The binder covered a surface of an ATP-binding protein from Verrucomicrobiota where exposed hydrophobic side chains on neighbouring helices meet a long loop, with acidic residues along one edge. Structures and effects on binding all came from computational prediction, and none was measured.

Target: MAATAAYTIQGTLPELSRVAALMTSFLEEQETPPAAVFAANLALEEIVTNTIKYGLFPEVHPGISITVHALADQVELVIEDEAAAFDPFAMETPDTSIPLAERQVGGLGIHLIRNMLDTFSYERSGKRNIIRLTKRFS

Starting binder: RKSRRAVRKALLKLFRAVDDGDSPDEIEEQAEDLKEKVSDDDEDLADAVERLAEKVEDGPDITDDDFVEIIKEVADILDQ

This is the structural model for those sequences.
Amino acid sequence: MAATAAYTIQGTLPELSRVAALMTSFLEEQETPPAAVFAANLALEEIVTNTIKYGLFPEVHPGISITVHALADQVELVIEDEAAAFDPFAMETPDTSIPLAERQVGGLGIHLIRNMLDTFSYERSGKRNIIRLTKRFS
Amino acid sequence: RKSRRAVRKALLKLFRAVDDGDSPDEIEEQAEDLKEKVSDDDEDLADAVERLAEKVEDGPDITDDDFVEIIKEVADILDQ
């Protein structure tokens, strides 16, 4: 049993909120386990929020593309944009030993993605950033 | 199970407040909202959420690793 949903949004927080709700409804219709729904929401929120806040977009661009694959044993999320090249998963290790009050804004989300998702990758293809994440279940 | 969906949403809101660096008052508000979503019957989840809330509200010395570990514990319990 496999199903796919695809969304394109402008880079605003209200549109991110809207698409997150749509993705949640879609995954629940596919009977995706709650932990996988949480992981997908976490990944979507973190990646797209970083793109909205820090992405350097050309004057004309197609927005942010989100594709969700609900499979029998996993969820795959594919997020694409035409911002300047930026790999949120670069080999740097955030300093996770410092107190929350002193930590760098935004680094916690990537750390959590690394701990909750099974795969995550970044690719630059032409002028597109492509991020793929999977959460396996069972 | 119905309350677990509300817990999941509230957990994401708390995480977002922490990650955005919101004020301690705003973070406390989200932590209390999360605690209110958990059913008393769900003892394992309530215990984990209480530990998360206490660490976030009282713990400027909690690390990112500690926070992530507790969130993973809560998420794993949500799947049970």

Binder helix 1 laid L11, L12 and F15 across a patch formed by the target's F38, L42, L108 and L112, while its R5 and R8 paired with target E28. Binder helix 4 ran alongside, and its first residues, together with the preceding loop, met the target's loop around T96 to R103. Each design added substitutions to the incumbent, the best binder so far, and was compared with it.

## Design 1: I71L

I71L, in helix 4, left predicted affinity about the same. The isoleucine had rested against target F38 and L112, whereas leucine kept only L112. Moving the side-chain branch apparently mattered little, and the starting binder remained the incumbent.

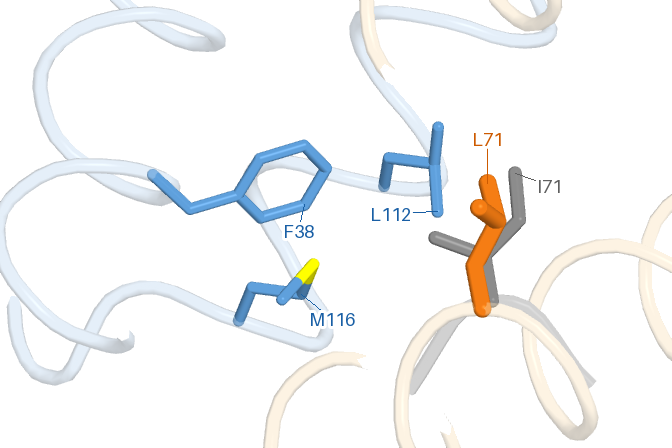
I71L beside target F38, L112 and M116, with the old side chain gray, the new one orange and target residues blue. In every panel, a dashed line is a polar contact in that particular model; the text goes by what most predictions agree on, which may be fewer bonds.

## Design 2: R16W, V18A, A75F

R16W and V18A in helix 1, combined with A75F in helix 4, underperformed in silico and were dropped. Binder R16 had formed a salt bridge with target E45, V18 had leaned on target L100, and A75 had faced target F38. The variant could not be placed reliably, so the lost charge, the trimmed valine and the added rings all remained possible causes.

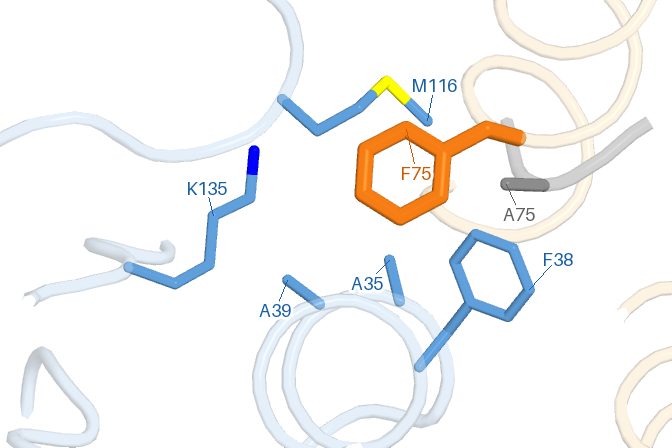
A75F with target A35, F38, A39, M116 and K135.

## Design 3: P60V

With P60V, in the loop before helix 4, predicted affinity was essentially unchanged. Proline had only grazed target P99, L100 and A101, and valine grazed P99 alone. Binder D65 gained some contact with target T96, but neither proline's rigidity nor its marginal contacts seemed important. The incumbent stood.

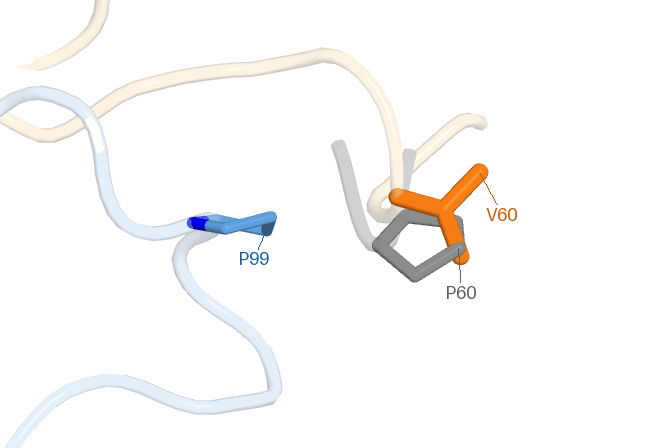
P60V next to target P99.

## Design 4: R8K, D20Y, D64R

R8K and D20Y in helix 1, with D64R at the start of helix 4, lowered predicted affinity and were discarded. Binder R8 had paired with target E28 and covered V37 and F38, D20 had brushed target V105, and D64 had paired with target R103. An arginine facing R103 might be repelled, but with three changes and no dependable model of the complex, that was conjecture.

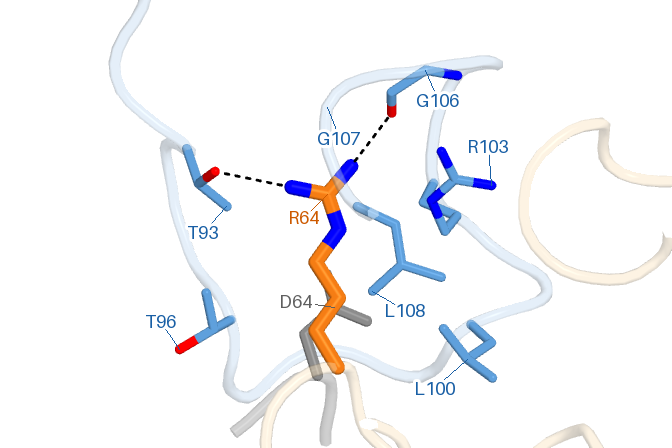
D64R among target T93, T96, L100, R103, G106, G107 and L108.

## Design 5: I62H, D65E, A75R

I62H in the loop, together with D65E and A75R in helix 4, underperformed the incumbent in silico, and none was kept. Binder I62 had held target L100 through hydrophobic contact and a backbone hydrogen bond, while D65 had hydrogen-bonded to target T96 and H111. Putting polar groups beside target L100 and F38 could have been costly, although the binding mode was too uncertain to say.

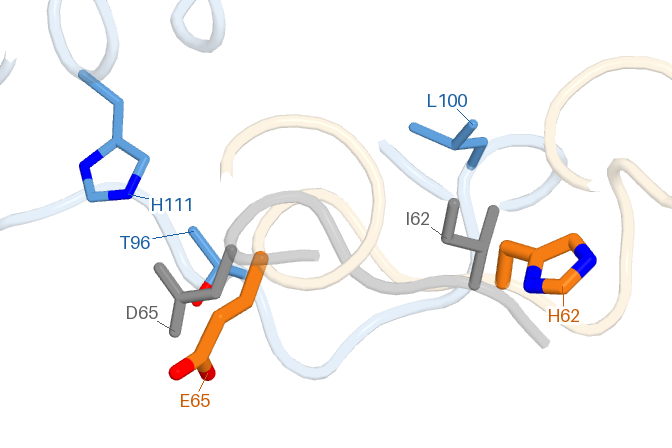
I62H and D65E with target T96, L100 and H111.

## Design 6: R5N

R5N, near the start of helix 1, made no real difference to predicted affinity and was not retained. The salt bridge to target E28 gave way to glancing contact with E28 and P34. Meanwhile binder R8 reached target P34, and D65 gained a backbone hydrogen bond to target T96. The outer ion pair looked dispensable, perhaps because R8 also served E28.

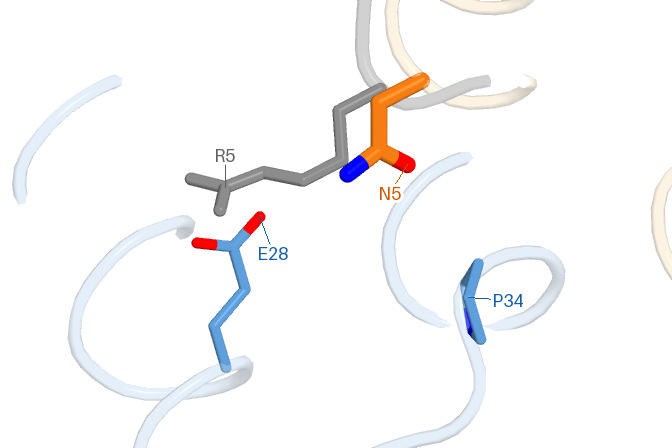
R5N near target E28 and P34.

## Design 7: V68Y

Predicted affinity for V68Y, in helix 4, was lower, so valine stayed. It had nestled against target H111, L112 and N115, whereas the tyrosine variant found no convincing placement. A large, rigid ring probably needed more room than there was between the two helices.

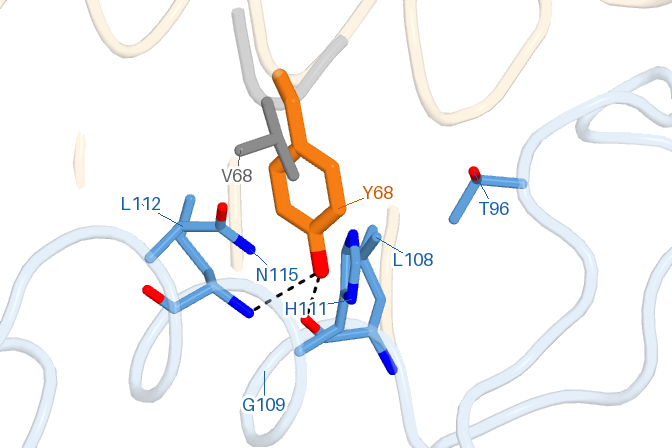
V68Y amid target T96, L108, G109, H111, L112 and N115.

## Design 8: D65E

D65E alone, early in helix 4, performed on a par with the incumbent in silico and was set aside. The longer glutamate lost the hydrogen bonds to target T96 and H111 and made no consistent contact in their place. Those bonds evidently added little here, which made this substitution an unlikely sole cause of the loss in design 5.

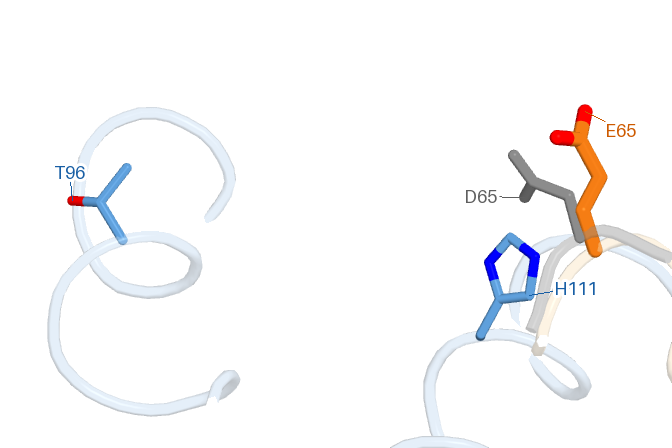
D65E opposite target T96 and H111.

## Design 9: D64G

D64G, at the start of helix 4, gave much higher predicted affinity and became the incumbent. Glycine kept the backbone hydrogen bond to target T96 but gave up aspartate's contacts with T96, R103 and L108, including the R103 salt bridge. In exchange, binder D19 hydrogen-bonded to the backbone of target G107, T63 reached target I98, and D65 added a backbone bond to T96.

I inferred that the aspartate had been crowding the target loop, and that removing it let the main chains settle together. A side chain that makes a salt bridge can still cost more than it contributes.

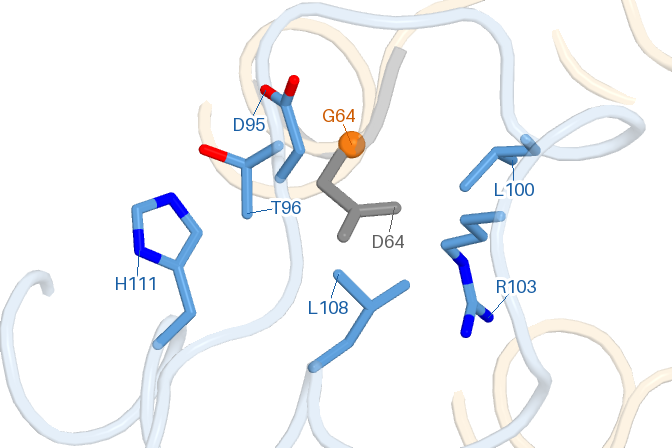
D64G with target D95, T96, L100, R103, L108 and H111.

## Design 10: F15G, D65E, V68T

F15G in helix 1, plus D65E and V68T in helix 4, underperformed badly in silico and went no further. No trustworthy complex emerged. Binder F15 had spanned target L42, L108, G109 and L112, so glycine would be expected to leave a cavity and weaken the helix. That was my main suspect, but the design also disturbed D65's bonding to target T96 and H111 and put a hydroxyl near target L112.

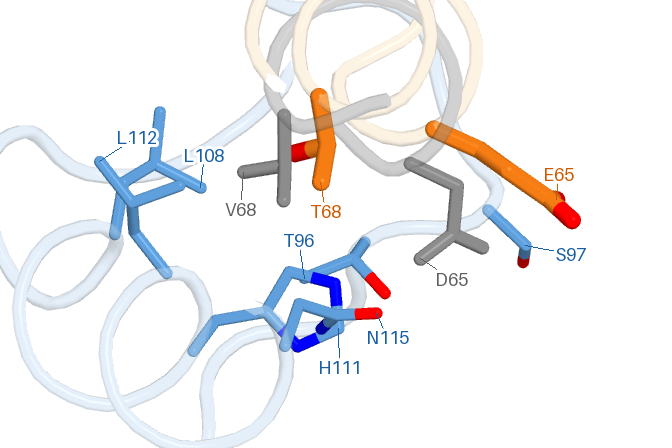
D65E and V68T, laid onto the earlier design's pose, with target T96, S97, L108, H111, L112 and N115.

## Design 11: T63W

For T63W, in the loop just before helix 4, predicted affinity was far lower, and the incumbent was unchanged. Threonine had sat against target S97 and I98; with tryptophan, the binder's position became uncertain. The indole may have disrupted the close approach of the neighbouring backbones.

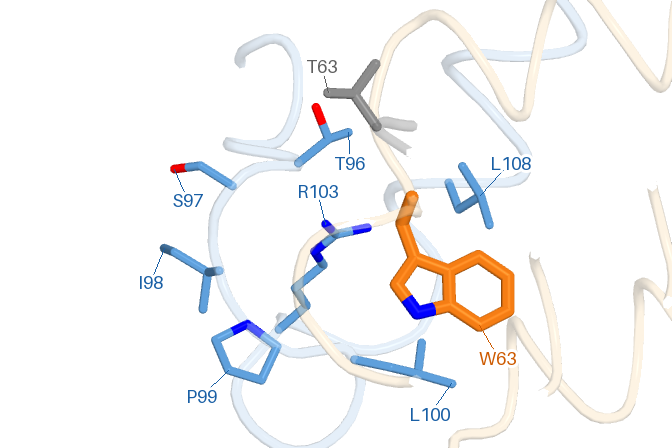
T63W beside target T96, S97, I98, P99, L100, R103 and L108.

## Design 12: A75L

A75L, late in helix 4, outperformed the incumbent in silico and replaced it, with G64 retained. Alanine had reached only target F38, while leucine also engaged A35 and M116. Binder I71 lost contact with target L112, and K72 eased away from target N115 and M116. Filling this nonpolar recess with an aliphatic side chain seemingly outweighed those losses.

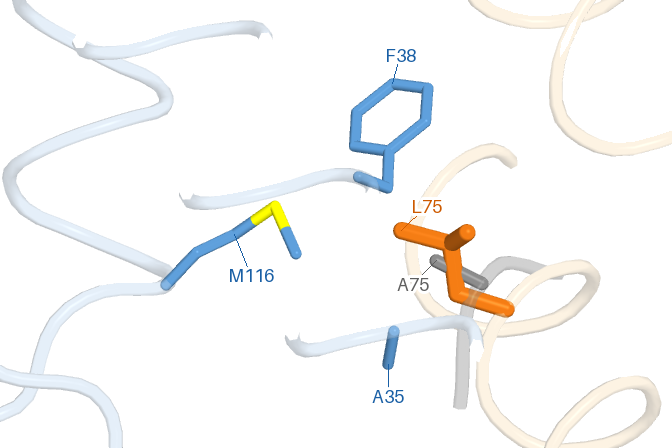
A75L with target A35, F38 and M116.

## Design 13: R8K, L12M, L75F

R8K and L12M in helix 1, alongside L75F in helix 4, gave much lower predicted affinity and were not adopted. Lysine kept target F38 but lost the E28 salt bridge and the contacts with P34 and V37. Methionine only skimmed target L42, where leucine had covered F38, N41 and L42. Phenylalanine retained target F38 and M116 but not A35.

Although binder I71 regained target L112, R5, L11 and F15 lost target E28, F38 and L42 respectively. The pattern suggested that helix 1 had loosened, without showing which substitution was responsible.

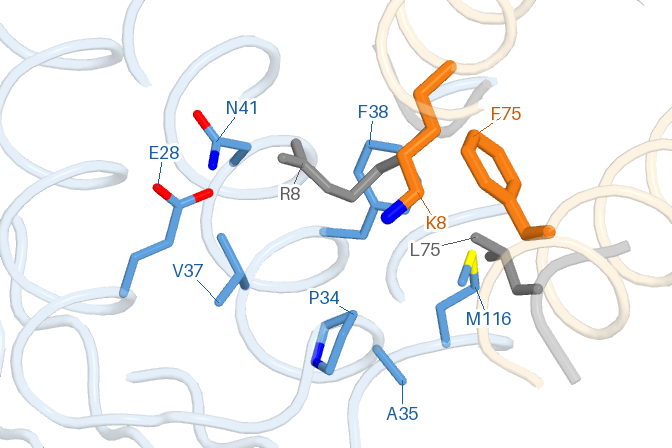
R8K and L75F with target E28, P34, A35, V37, F38, N41 and M116.

## Design 14: R16L, G59L, P60S

R16L in helix 1, with G59L and P60S in the loop, raised predicted affinity, and all three were carried forward. Binder R16, by then paired with target E46, gave way to a leucine lying against E45. G59 had made no stable contact, but L59 rested on target L100 and A101 and formed backbone hydrogen bonds to both. S60, like the proline, was peripheral.

Binder G64 also gained a backbone bond to target I98, while D65 lost its bond to target H111 and V68 lost target N115. A firmer hold on the target loop was a plausible explanation, though no substitution was tested separately.

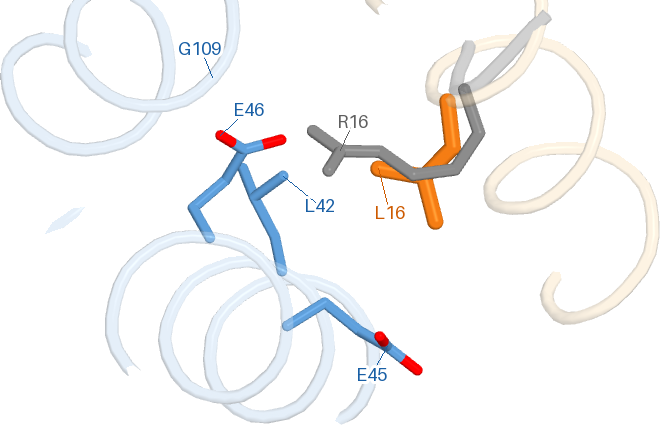
R16L near target L42, E45, E46 and G109.

## Design 15: K72F

K72F, in helix 4, underperformed in silico, and lysine was kept. The ring made fuller contact with target L112, N115 and M116, which lysine now only brushed. However, binder R8 lost its salt bridge to target E28 and its contacts with V37 and F38. The added bulk may have tilted the binder, trading a local gain for a distant loss.

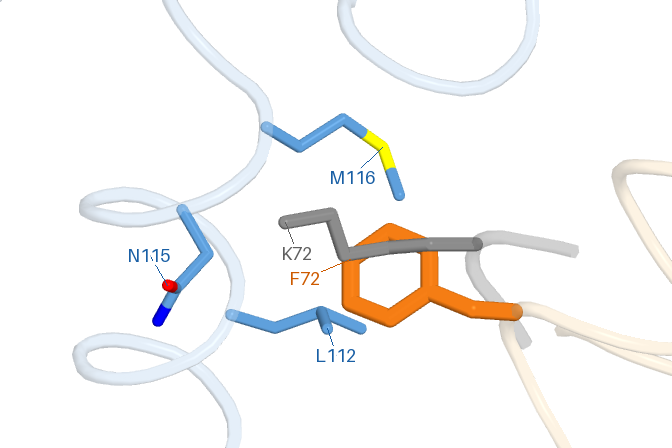
K72F against target L112, N115 and M116.

## Design 16: D65F

Predicted affinity fell steeply with D65F, early in helix 4, and the incumbent held. Phenylalanine preserved the backbone bond and contact with target T96 but lost the side-chain hydrogen bond, and binder R8 again let go of target E28, V37 and F38. Since glutamate had earlier shed that hydrogen bond without penalty, I suspected the ring itself, or the loss of a negative charge favourable at a helix's amino end.

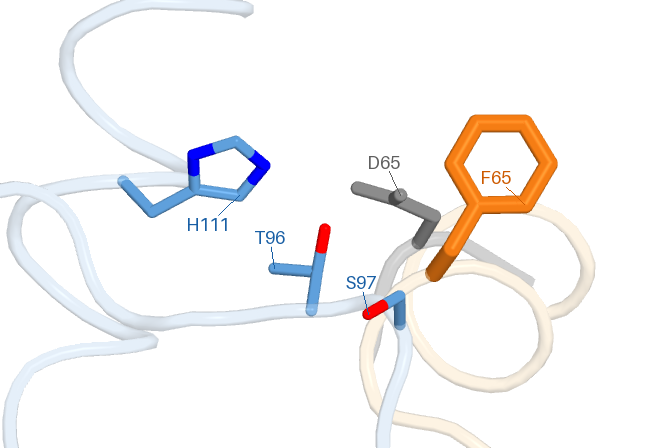
D65F with target T96, S97 and H111.

## Design 17: I71V

I71V, in helix 4, left predicted affinity roughly level and was not taken up. Valine touched target F38 just as isoleucine had. Together with I71L, this suggested a position tolerant of different aliphatic shapes.

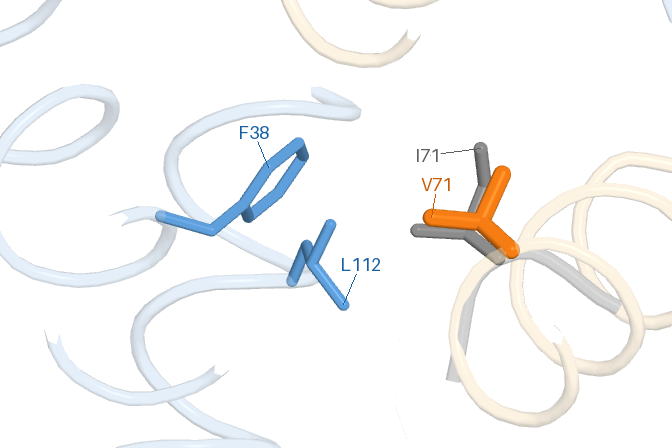
I71V near target F38 and L112.

## Design 18: T63L

T63L, in the loop, greatly underperformed in silico and was discarded. Leucine left threonine's partners, target S97 and I98, for T96, L100, R103 and L108. Binder V68 and K72 regained target N115, but V18 and D19 lost their hydrogen bonds involving target R103, and D19 its salt bridge too. Leucine appeared to intrude where R103 met helix 1. As with tryptophan, a larger hydrophobic side chain seemed to upset the loop's fit.

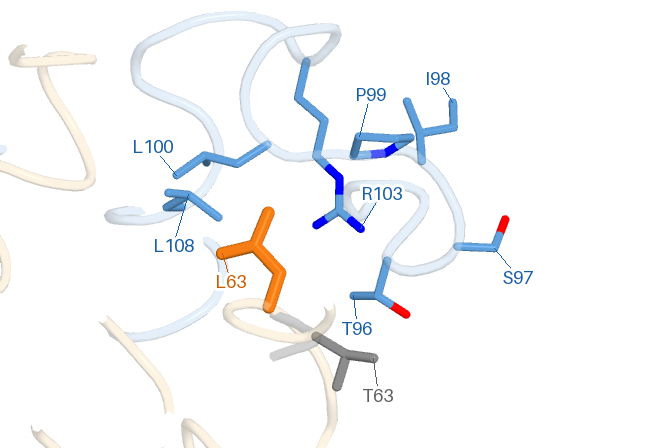
T63L among target T96, S97, I98, P99, L100, R103 and L108.

## What the target wants

Design 14 was the best overall, carrying R16L, G59L, P60S, D64G and A75L. Its modelled interface was confident and its predicted affinity far higher than the starting binder's.

Final binder: RKSRRAVRKALLKLFLAVDDGDSPDEIEEQAEDLKEKVSDDDEDLADAVERLAEKVEDLSDITGDDFVEIIKEVLDILDQ

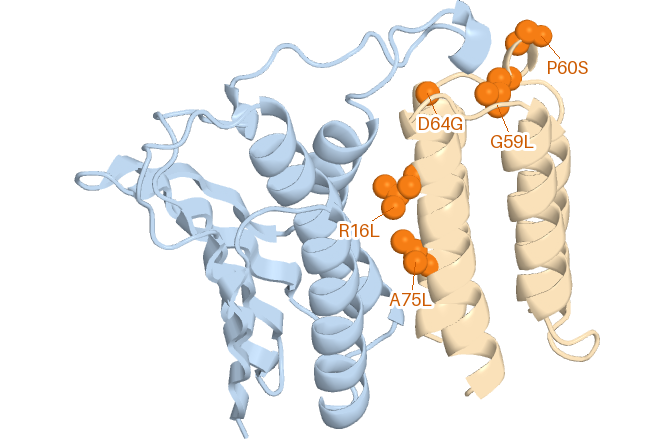
The whole final complex, with the target pale blue, the binder pale orange and side chains that differ from the start as orange spheres.

The predictions favor a close backbone fit to the target loop from T96 to A101. On the binder, that means glycine at 64, a small residue such as threonine at 63, and an acidic one at 65. L59 and I62 add backbone bonds and hydrophobic cover at target L100, although L59 was only tested in combination. Binder D19 engages target R103 and the backbone from G106 to G109, despite lying near the like charge of target E46.

Over the target's helices, the predictions favor leucine at binder position 75 and a compact side chain at 68. Binder L11, L12 and F15 supply the hydrophobic centre, and R8 links target E28 to V37 and F38, though their roles rest on contacts and combined substitutions. Binder positions 5, 60 and 71 tolerated the changes tried singly.

The predictions argue against large hydrophobic side chains at binder position 63 and aromatic rings at 65, 68 and 72. Extra contact there is a poor bargain if it costs helix 1 its hold on the target.